Interviewer: The target is a GDSL-like lipase/acylhydrolase family protein from Micrococcales, with the sequence: MRIAETVGAPRVVLSSIPPLDDAPELATELNSYLEDLAGEQGWEWVDAAAGLRDGERFAPGMASDGVHPTQEGARVIGEAVREAVSG

The starting minibinder is: SNNYYPFNLIFPDGKITPKIFEVKDGKLDLKAVVEEISKYPNFIVIQGLAPTEKEAEEKIEEEAEFVEEIFQ

Predicted starting complex, target first:
Amino acid sequence: MRIAETVGAPRVVLSSIPPLDDAPELATELNSYLEDLAGEQGWEWVDAAAGLRDGERFAPGMASDGVHPTQEGARVIGEAVREAVSG
Amino acid sequence: SNNYYPFNLIFPDGKITPKIFEVKDGKLDLKAVVEEISKYPNFIVIQGLAPTEKEAEEKIEEEAEFVEEIFQ
């Protein structure tokens, strides 16, 4: 219900890509391309992965295997996305 | 080498539609991504990156579960 109540006109919100520890530069480069793409399309960008990063890799406790966020990492993403779409 | 770009399209009614694109030699077909996202209005895109197709599928499923928990 909350998402439907906060979305009026057509809206696209892109959430940033979390790190990939074995390809940290690729994740960074794709985020740059996708953020630019969002600007070109009139889409919103939220850097939900900001709280998961230490440099270009996962911060301690944010992923168990360098690929999949932990439950805490997933909560960080979800909170950032919820805030962006509510604001 | 190839990586995979999974994402979930999350619609206002709570429906979640997964997509996976291949990232060939570090390049993502951004035009194809735009075309796919632009098919539908009013949604949220949660994106990822994975080293295999299987891990991309796992990310999509995990994201769908936490989205349902957080937004529903």

All structures and outcomes here are model-based predictions, untested by experiment.

Does the binder mutation p.Phe43Pro make binding tighter or looser?

Designer: Tighter, by prediction, so it becomes the running best. In a binder loop, Pro43 keeps phenylalanine's packing against target Val12 and its backbone hydrogen bond with Val13. Lacking an amide hydrogen, it loses the bond with target Arg11, but may compensate by stiffening the loop.

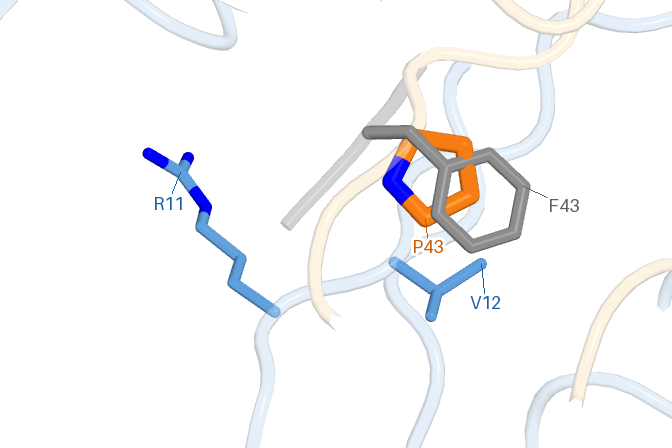
The p.Phe43Pro site, with the old side chain gray, the new one orange, and target Arg11 and Val12 blue. Each close-up shows one of several predicted models, with close polar atoms joined by dashes; the text follows the consensus of the predictions, so the two can differ.

Interviewer: Does p.Ile37Asp leave affinity intact?

Designer: No, predicted affinity drops sharply. Ile37, in the binder's first helix, rests against target Trp43, while the variant has no reliable placement. A charged carboxylate probably suits that aromatic surface poorly.

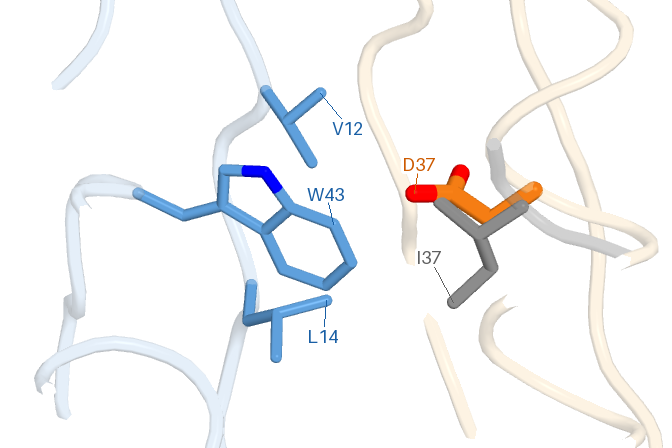
The p.Ile37Asp site with target Val12, Leu14 and Trp43.

Interviewer: Is the binder improved by p.Leu49Ile/p.Lys59Arg?

Designer: It appears not; modelled binding worsens. On the binder's third strand, Ile49 keeps target Leu20 and Leu26 but trades Ala27 and Leu30 for Ile17. In the second helix, Arg59 still hydrogen-bonds to target Val67 but shifts its packing to Pro69. Binder Val23 and Pro51 also lose contacts. Either mutation could be responsible.

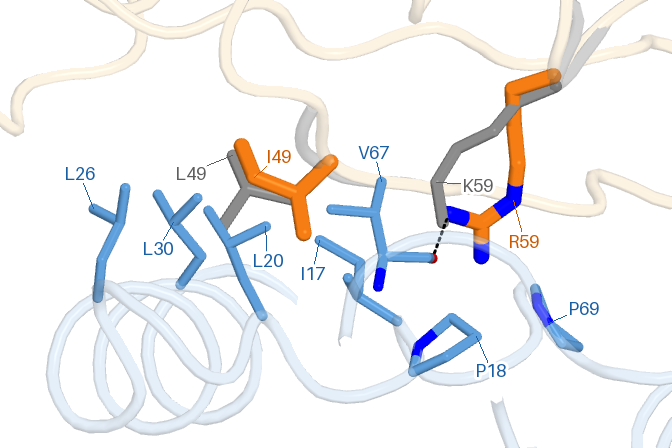
The p.Leu49Ile/p.Lys59Arg sites with target Ile17, Leu20, Leu26, Leu30, Val67 and Pro69.

Interviewer: What does p.Leu30Ile/p.Glu55Arg do to binding?

Designer: It greatly weakens predicted binding. Binder position 30, in the first helix, still touches target Leu37. Arg55, in the second, stays against target His68, adding a backbone hydrogen bond there and a salt bridge with Asp65. Binder Pro51 loses target Leu20, but the contacts hardly explain such a decline.

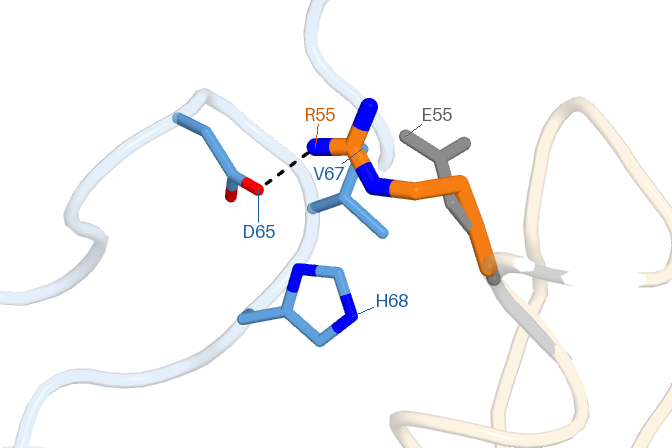
The p.Glu55Arg site with target Asp65, Val67 and His68.

Interviewer: How do you rate p.Ala50Pro/p.Gln72Lys?

Designer: Very harmful, the predictions suggest. Binder Ala50, on the third strand, only grazes target Leu20, as the binder's terminal Gln72 does target Arg82, yet the variant finds no dependable pose. Proline may distort the strand, though this trial cannot separate the mutations.

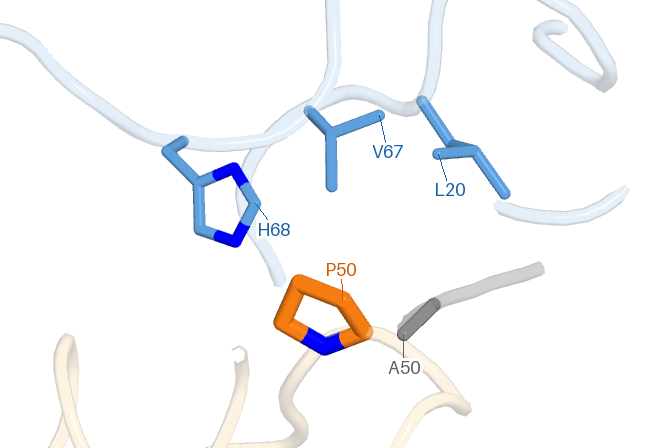
The p.Ala50Pro site, laid onto the earlier design's pose, with target Leu20, Val67 and His68.

Interviewer: Does p.Pro43Asp/p.Ile70Ser make the binder stickier?

Designer: No, much less sticky in the model. Binder Asp43 regains the backbone bond with target Arg11 but stops packing against Val12. In the second helix, Ser70 loses isoleucine's contact with target Val81, and binder Tyr5 leaves target Leu34. Lost hydrophobic packing plausibly outweighs the recovered bond.

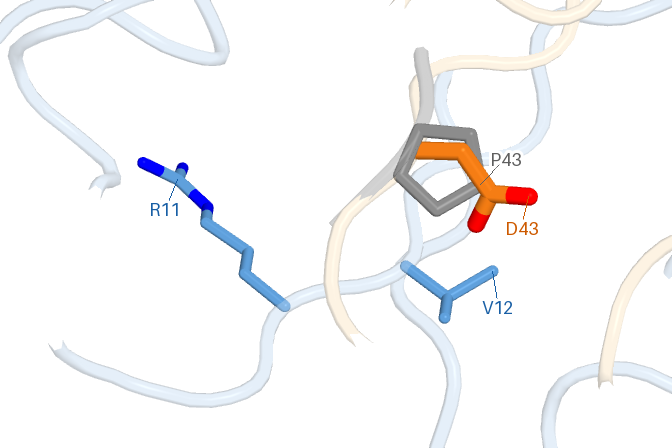
The p.Pro43Asp site with target Arg11 and Val12.

Interviewer: Does p.Ile37Gln/p.Val45Ala bind more tightly or more loosely than the running best?

Designer: Far more loosely, by prediction, with no trustworthy pose. In the running best, Ile37 meets target Trp43, while third-strand Val45 pairs with the backbone of target Val13 and Ser15 and covers Leu14. Both mutations remove nonpolar surface, and alanine favors strands less, so either may contribute.

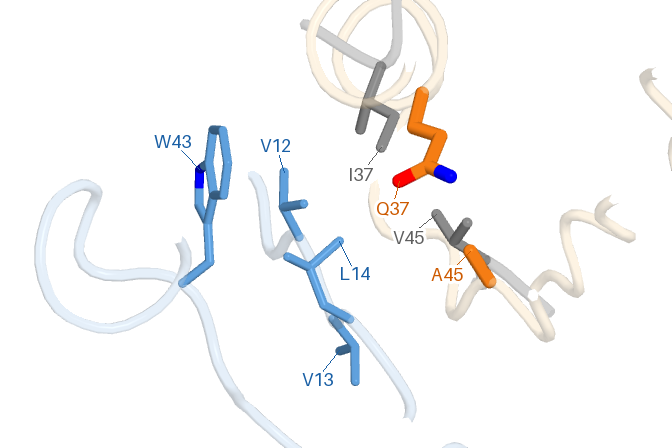
The p.Ile37Gln/p.Val45Ala sites with target Val12, Val13, Leu14 and Trp43.

Interviewer: Is affinity intact after p.Ala50Gly/p.Glu62Asp?

Designer: No, computed affinity falls steeply, and the pose becomes uncertain. Beforehand, binder Ala50 skims target Leu20, and second-helix Glu62 lies against target His68. Glycine might loosen the strand, while aspartate has less reach and suits helices less well.

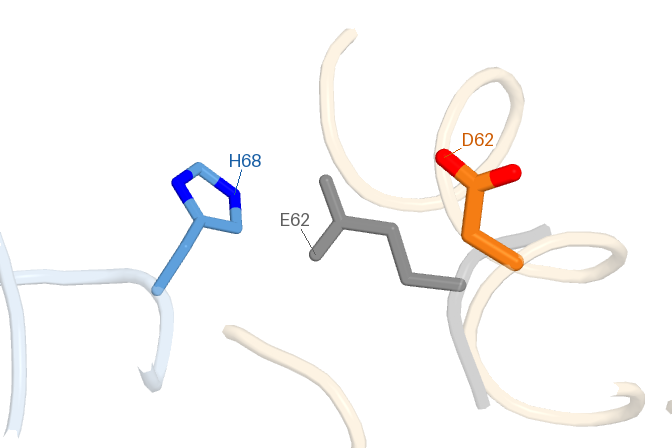
The p.Glu62Asp site with target His68.

Interviewer: Is p.Glu69Ile an improvement?

Designer: It appears not; predicted binding is about the same. Glu69, in the binder's second helix, brushes target Arg82, whereas isoleucine settles against Gly78 and Glu79. That packing brings no evident benefit, so the running best still carries only p.Phe43Pro.

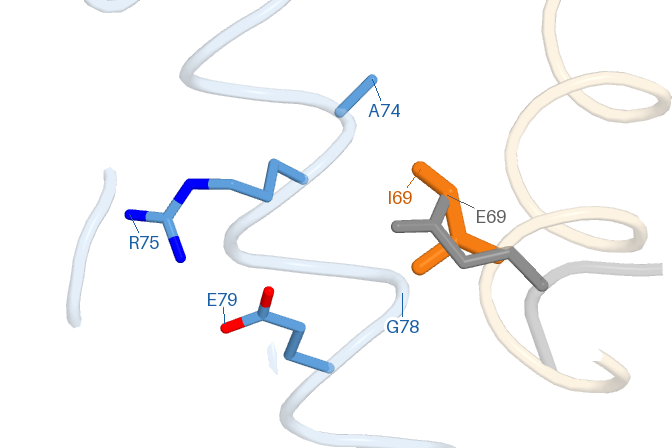
The p.Glu69Ile site with target Ala74, Arg75, Gly78 and Glu79.

Interviewer: What happens to binding with p.Val45Ala/p.Ile70Asn?

Designer: It weakens greatly in the model, leaving no convincing pose. Binder Val45 ordinarily covers target Leu14, and binder Ile70 meets target Val81. Shrinking one and making the other polar probably undermines hydrophobic packing, though their shares are unknown.

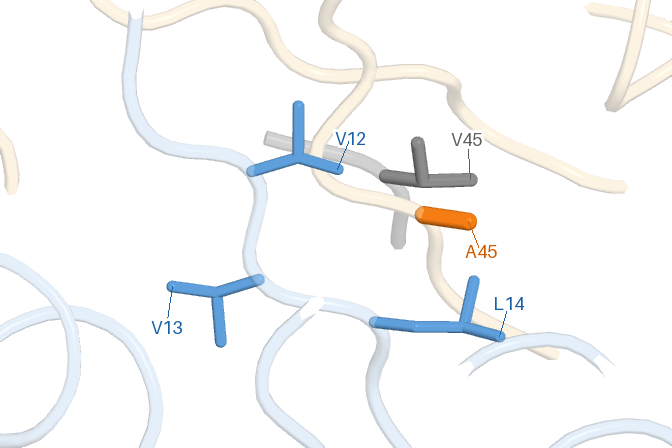
The p.Val45Ala site with target Val12, Val13 and Leu14.

Interviewer: Rate p.Tyr40Arg/p.Ile46Leu as a modification.

Designer: Beneficial, by prediction, and both join the running best. Binder loop position 40 has no lasting target contact with either side chain. On the third strand, Ile46 presses against target Val81, whereas Leu46 only grazes it and Ser15. Binder Phe66 gains target Gly78, but the contacts don't clearly explain the improvement.

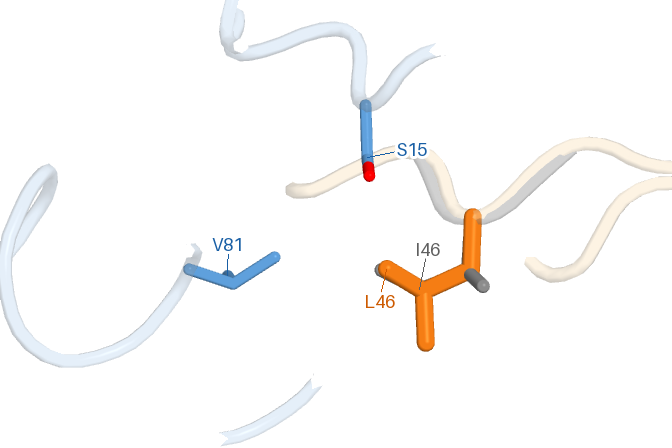
The p.Ile46Leu site with target Ser15 and Val81.

Interviewer: Is the binder stickier with p.Gln47Thr?

Designer: No, it is predicted to be far less sticky. On the binder's third strand, threonine keeps the hydrogen bond to the backbone of target Ser15 but loses glutamine's packing against Leu14. Although binder Ile44 gains target Val13, glutamine's longer reach seems to matter more.

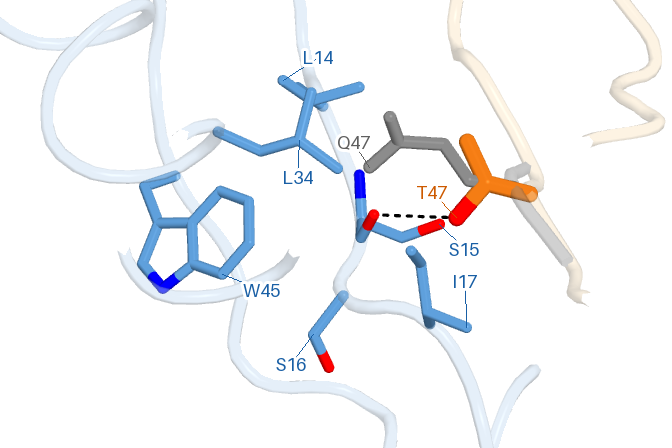
The p.Gln47Thr site with target Leu14, Ser15 and Ile17.

Interviewer: Is binding tighter or looser with p.Val34Ile/p.Ile70Ala?

Designer: Much looser, as modelled. In the binder's first helix, Ile34 keeps target Leu37 and Trp43 but loses Gln41. Binder Ile70 by now only brushes target Arg82; alanine makes a backbone hydrogen bond with it and touches Gly78. Contacts shift elsewhere too, so this trial isolates no cause.

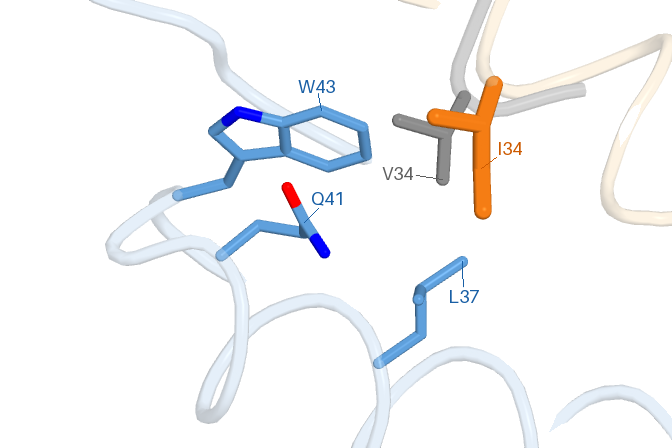
The p.Val34Ile site with target Leu37, Gln41 and Trp43.

Interviewer: Does p.Ser38Lys/p.Val67Phe preserve affinity?

Designer: No, expected affinity drops heavily. In the binder's first helix, Lys38 turns serine's faint touch on target Trp43 into packing and hydrogen-bonds to Gln41. Binder position 67 has no stable target contact either way, and binder Tyr5 loses target Leu34. Bulky phenylalanine might disturb the second helix, but the contacts leave the cause open.

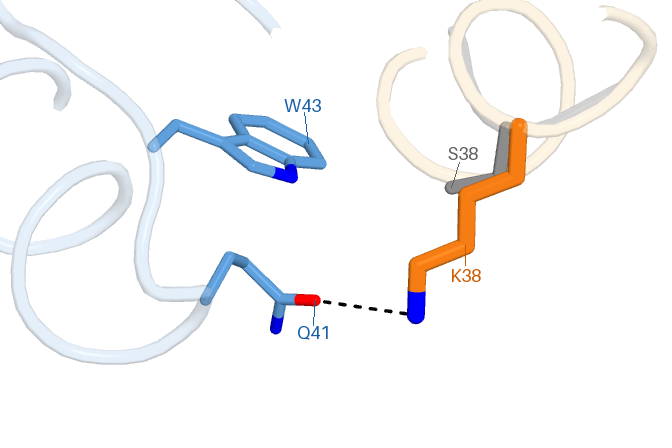
The p.Ser38Lys site with target Gln41 and Trp43.

Interviewer: Is the binder improved by p.Val34Ile alone?

Designer: It appears not; predicted binding worsens greatly. Binder Ile34 again keeps target Leu37 and Trp43 and loses Gln41. This mutation is enough for a large decline in this design, perhaps because the extra carbon changes how the helix sits.

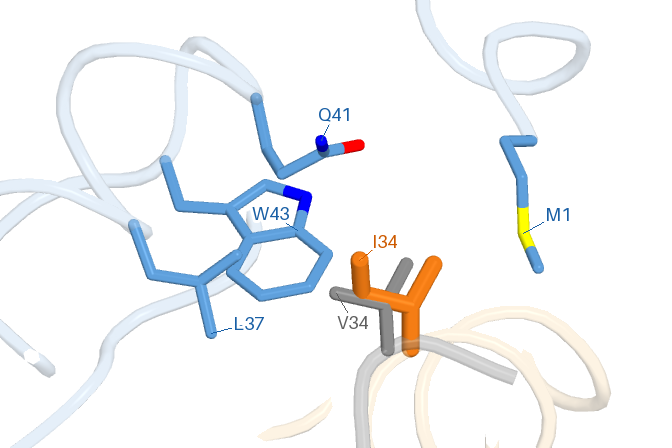
The p.Val34Ile site with target Met1, Leu37, Gln41 and Trp43.

Interviewer: What does p.Pro6Phe/p.Lys59Met do to binding?

Designer: It strengthens predicted binding, and both are carried forward. Position 6, on the binder's first strand, has no persistent target contact before or after. Binder Met59 gives up lysine's hydrogen bond to target Val67 but lays its nonpolar chain against both Val67 and His68. Binder Pro41, Val45 and Gln47 gain packing, while Pro51, Glu58 and Phe66 lose contacts. The interface seems to resettle, and neither mutation earns sole credit.

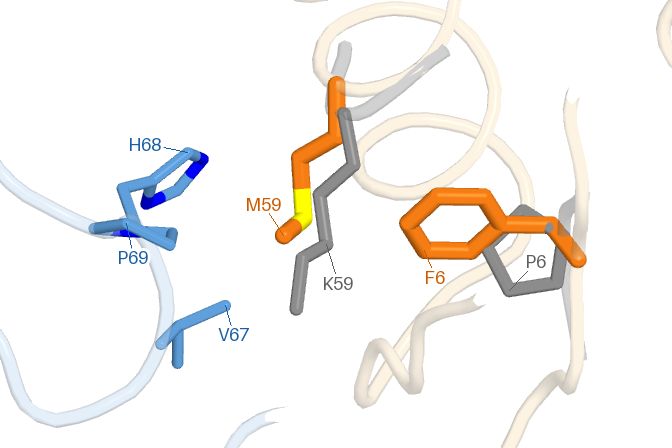
The p.Pro6Phe/p.Lys59Met sites with target Val67, His68 and Pro69.

Interviewer: How do you rate p.Val34Ile on this new running best?

Designer: Neutral, according to the prediction, and it is not kept. This time binder Ile34 retains valine's contacts with target Leu37, Gln41 and Trp43. Its cost apparently depends on the surrounding design, possibly on whether Gln41 stays within reach.

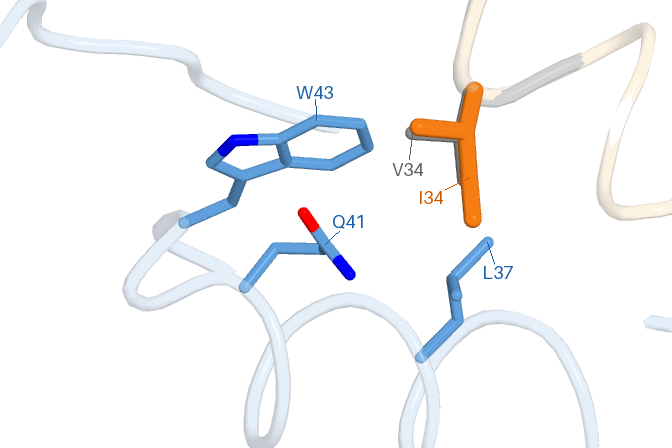
The p.Val34Ile site with target Leu37, Gln41 and Trp43.

Interviewer: Does p.Ile44Leu/p.Gln47Ala make the binder stickier?

Designer: No, far less sticky by prediction, with no reliable placement. On the running best's third strand, Ile44 meets target Val85, while Gln47 hydrogen-bonds to target Ser15 and now leans on Ile17. Alanine lacks that reach and polar group, and leucine favors strands less than isoleucine, so both may hurt.

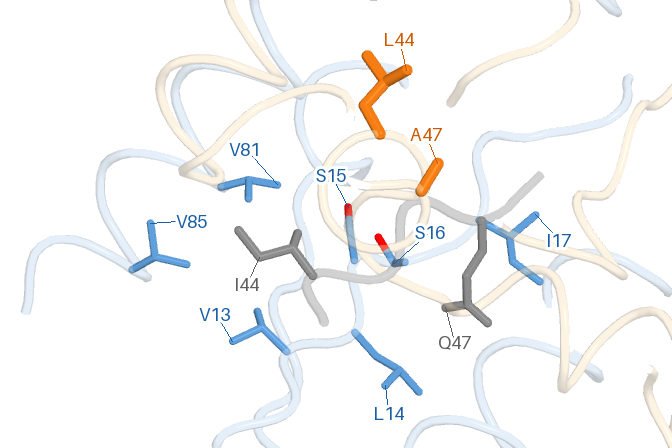
The p.Ile44Leu/p.Gln47Ala sites, laid onto the earlier design's pose, with target Ser15, Ile17 and Val85.

Interviewer: Does p.Val23Thr/p.Val34Thr bind more tightly or more loosely?

Designer: Neither; it is predicted to bind about as well, and the running best stands. In a binder loop, Thr23 exchanges packing against target Leu26 for glancing contact with Leu26 and Leu30. Binder Thr34 loses target Leu37 but holds Gln41 and Trp43. Threonine's valine-like shape may explain the tolerance.

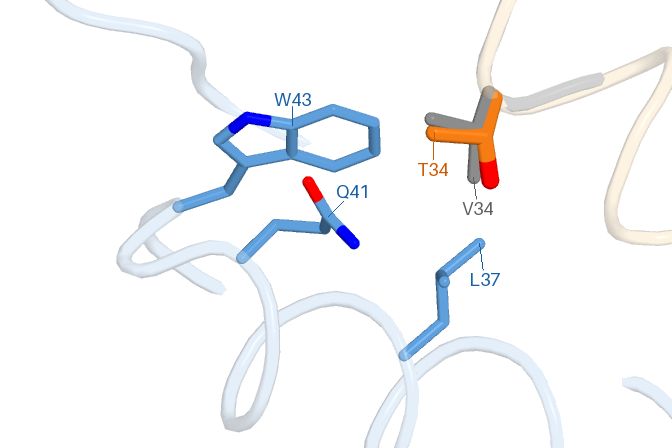
The p.Val34Thr site with target Leu37, Gln41 and Trp43.

Interviewer: Which design is best overall?

Designer: The one carrying p.Pro6Phe/p.Tyr40Arg/p.Phe43Pro/p.Ile46Leu/p.Lys59Met. It is predicted to bind far better than the start, with a confidently modelled interface. Its sequence is: SNNYYFFNLIFPDGKITPKIFEVKDGKLDLKAVVEEISKRPNPIVLQGLAPTEKEAEEMIEEEAEFVEEIFQ

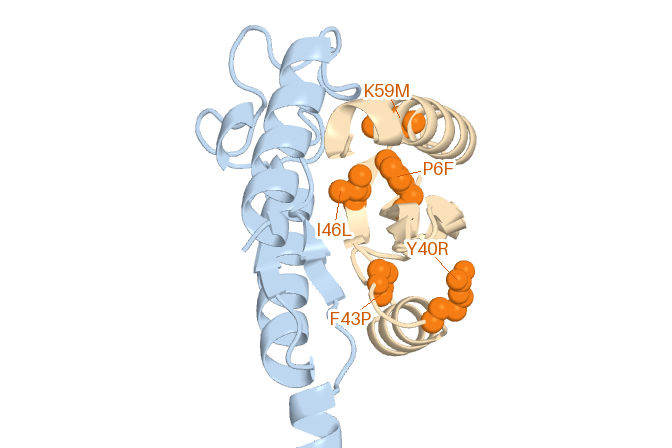
The whole final complex, with the target pale blue, the binder pale orange, and side chains that differ from the start as orange spheres.

Interviewer: What does this target want from a binder?

Designer: The predictions favor a binder strand paired with the backbone of target Val13 and Ser15. Along that stretch, they favor proline at binder position 43 against target Val12, and branched hydrophobic residues at 44 and 45 against target Val85 and Leu14. Binder position 47 suits a long hydrogen-bonding glutamine, and 49 a leucine in the patch around target Leu20, Leu26 and Leu30.

Around the strand, they favor hydrophobic binder Ile37 on target Trp43 and a valine-sized residue at 34 that reaches target Gln41. The best design also places Met59 against target Val67 and His68, and Ile70 by target Gly78, though neither position is varied alone.

The clearest things to avoid in the binder are aspartate at 37 and a shortened side chain at 47, while isoleucine at 34 is risky. Paired mutations also caution against alanine at 45, proline or glycine at 50, and small or polar residues at 70. Added hydrogen bonds or salt bridges are no guarantee of better predicted binding.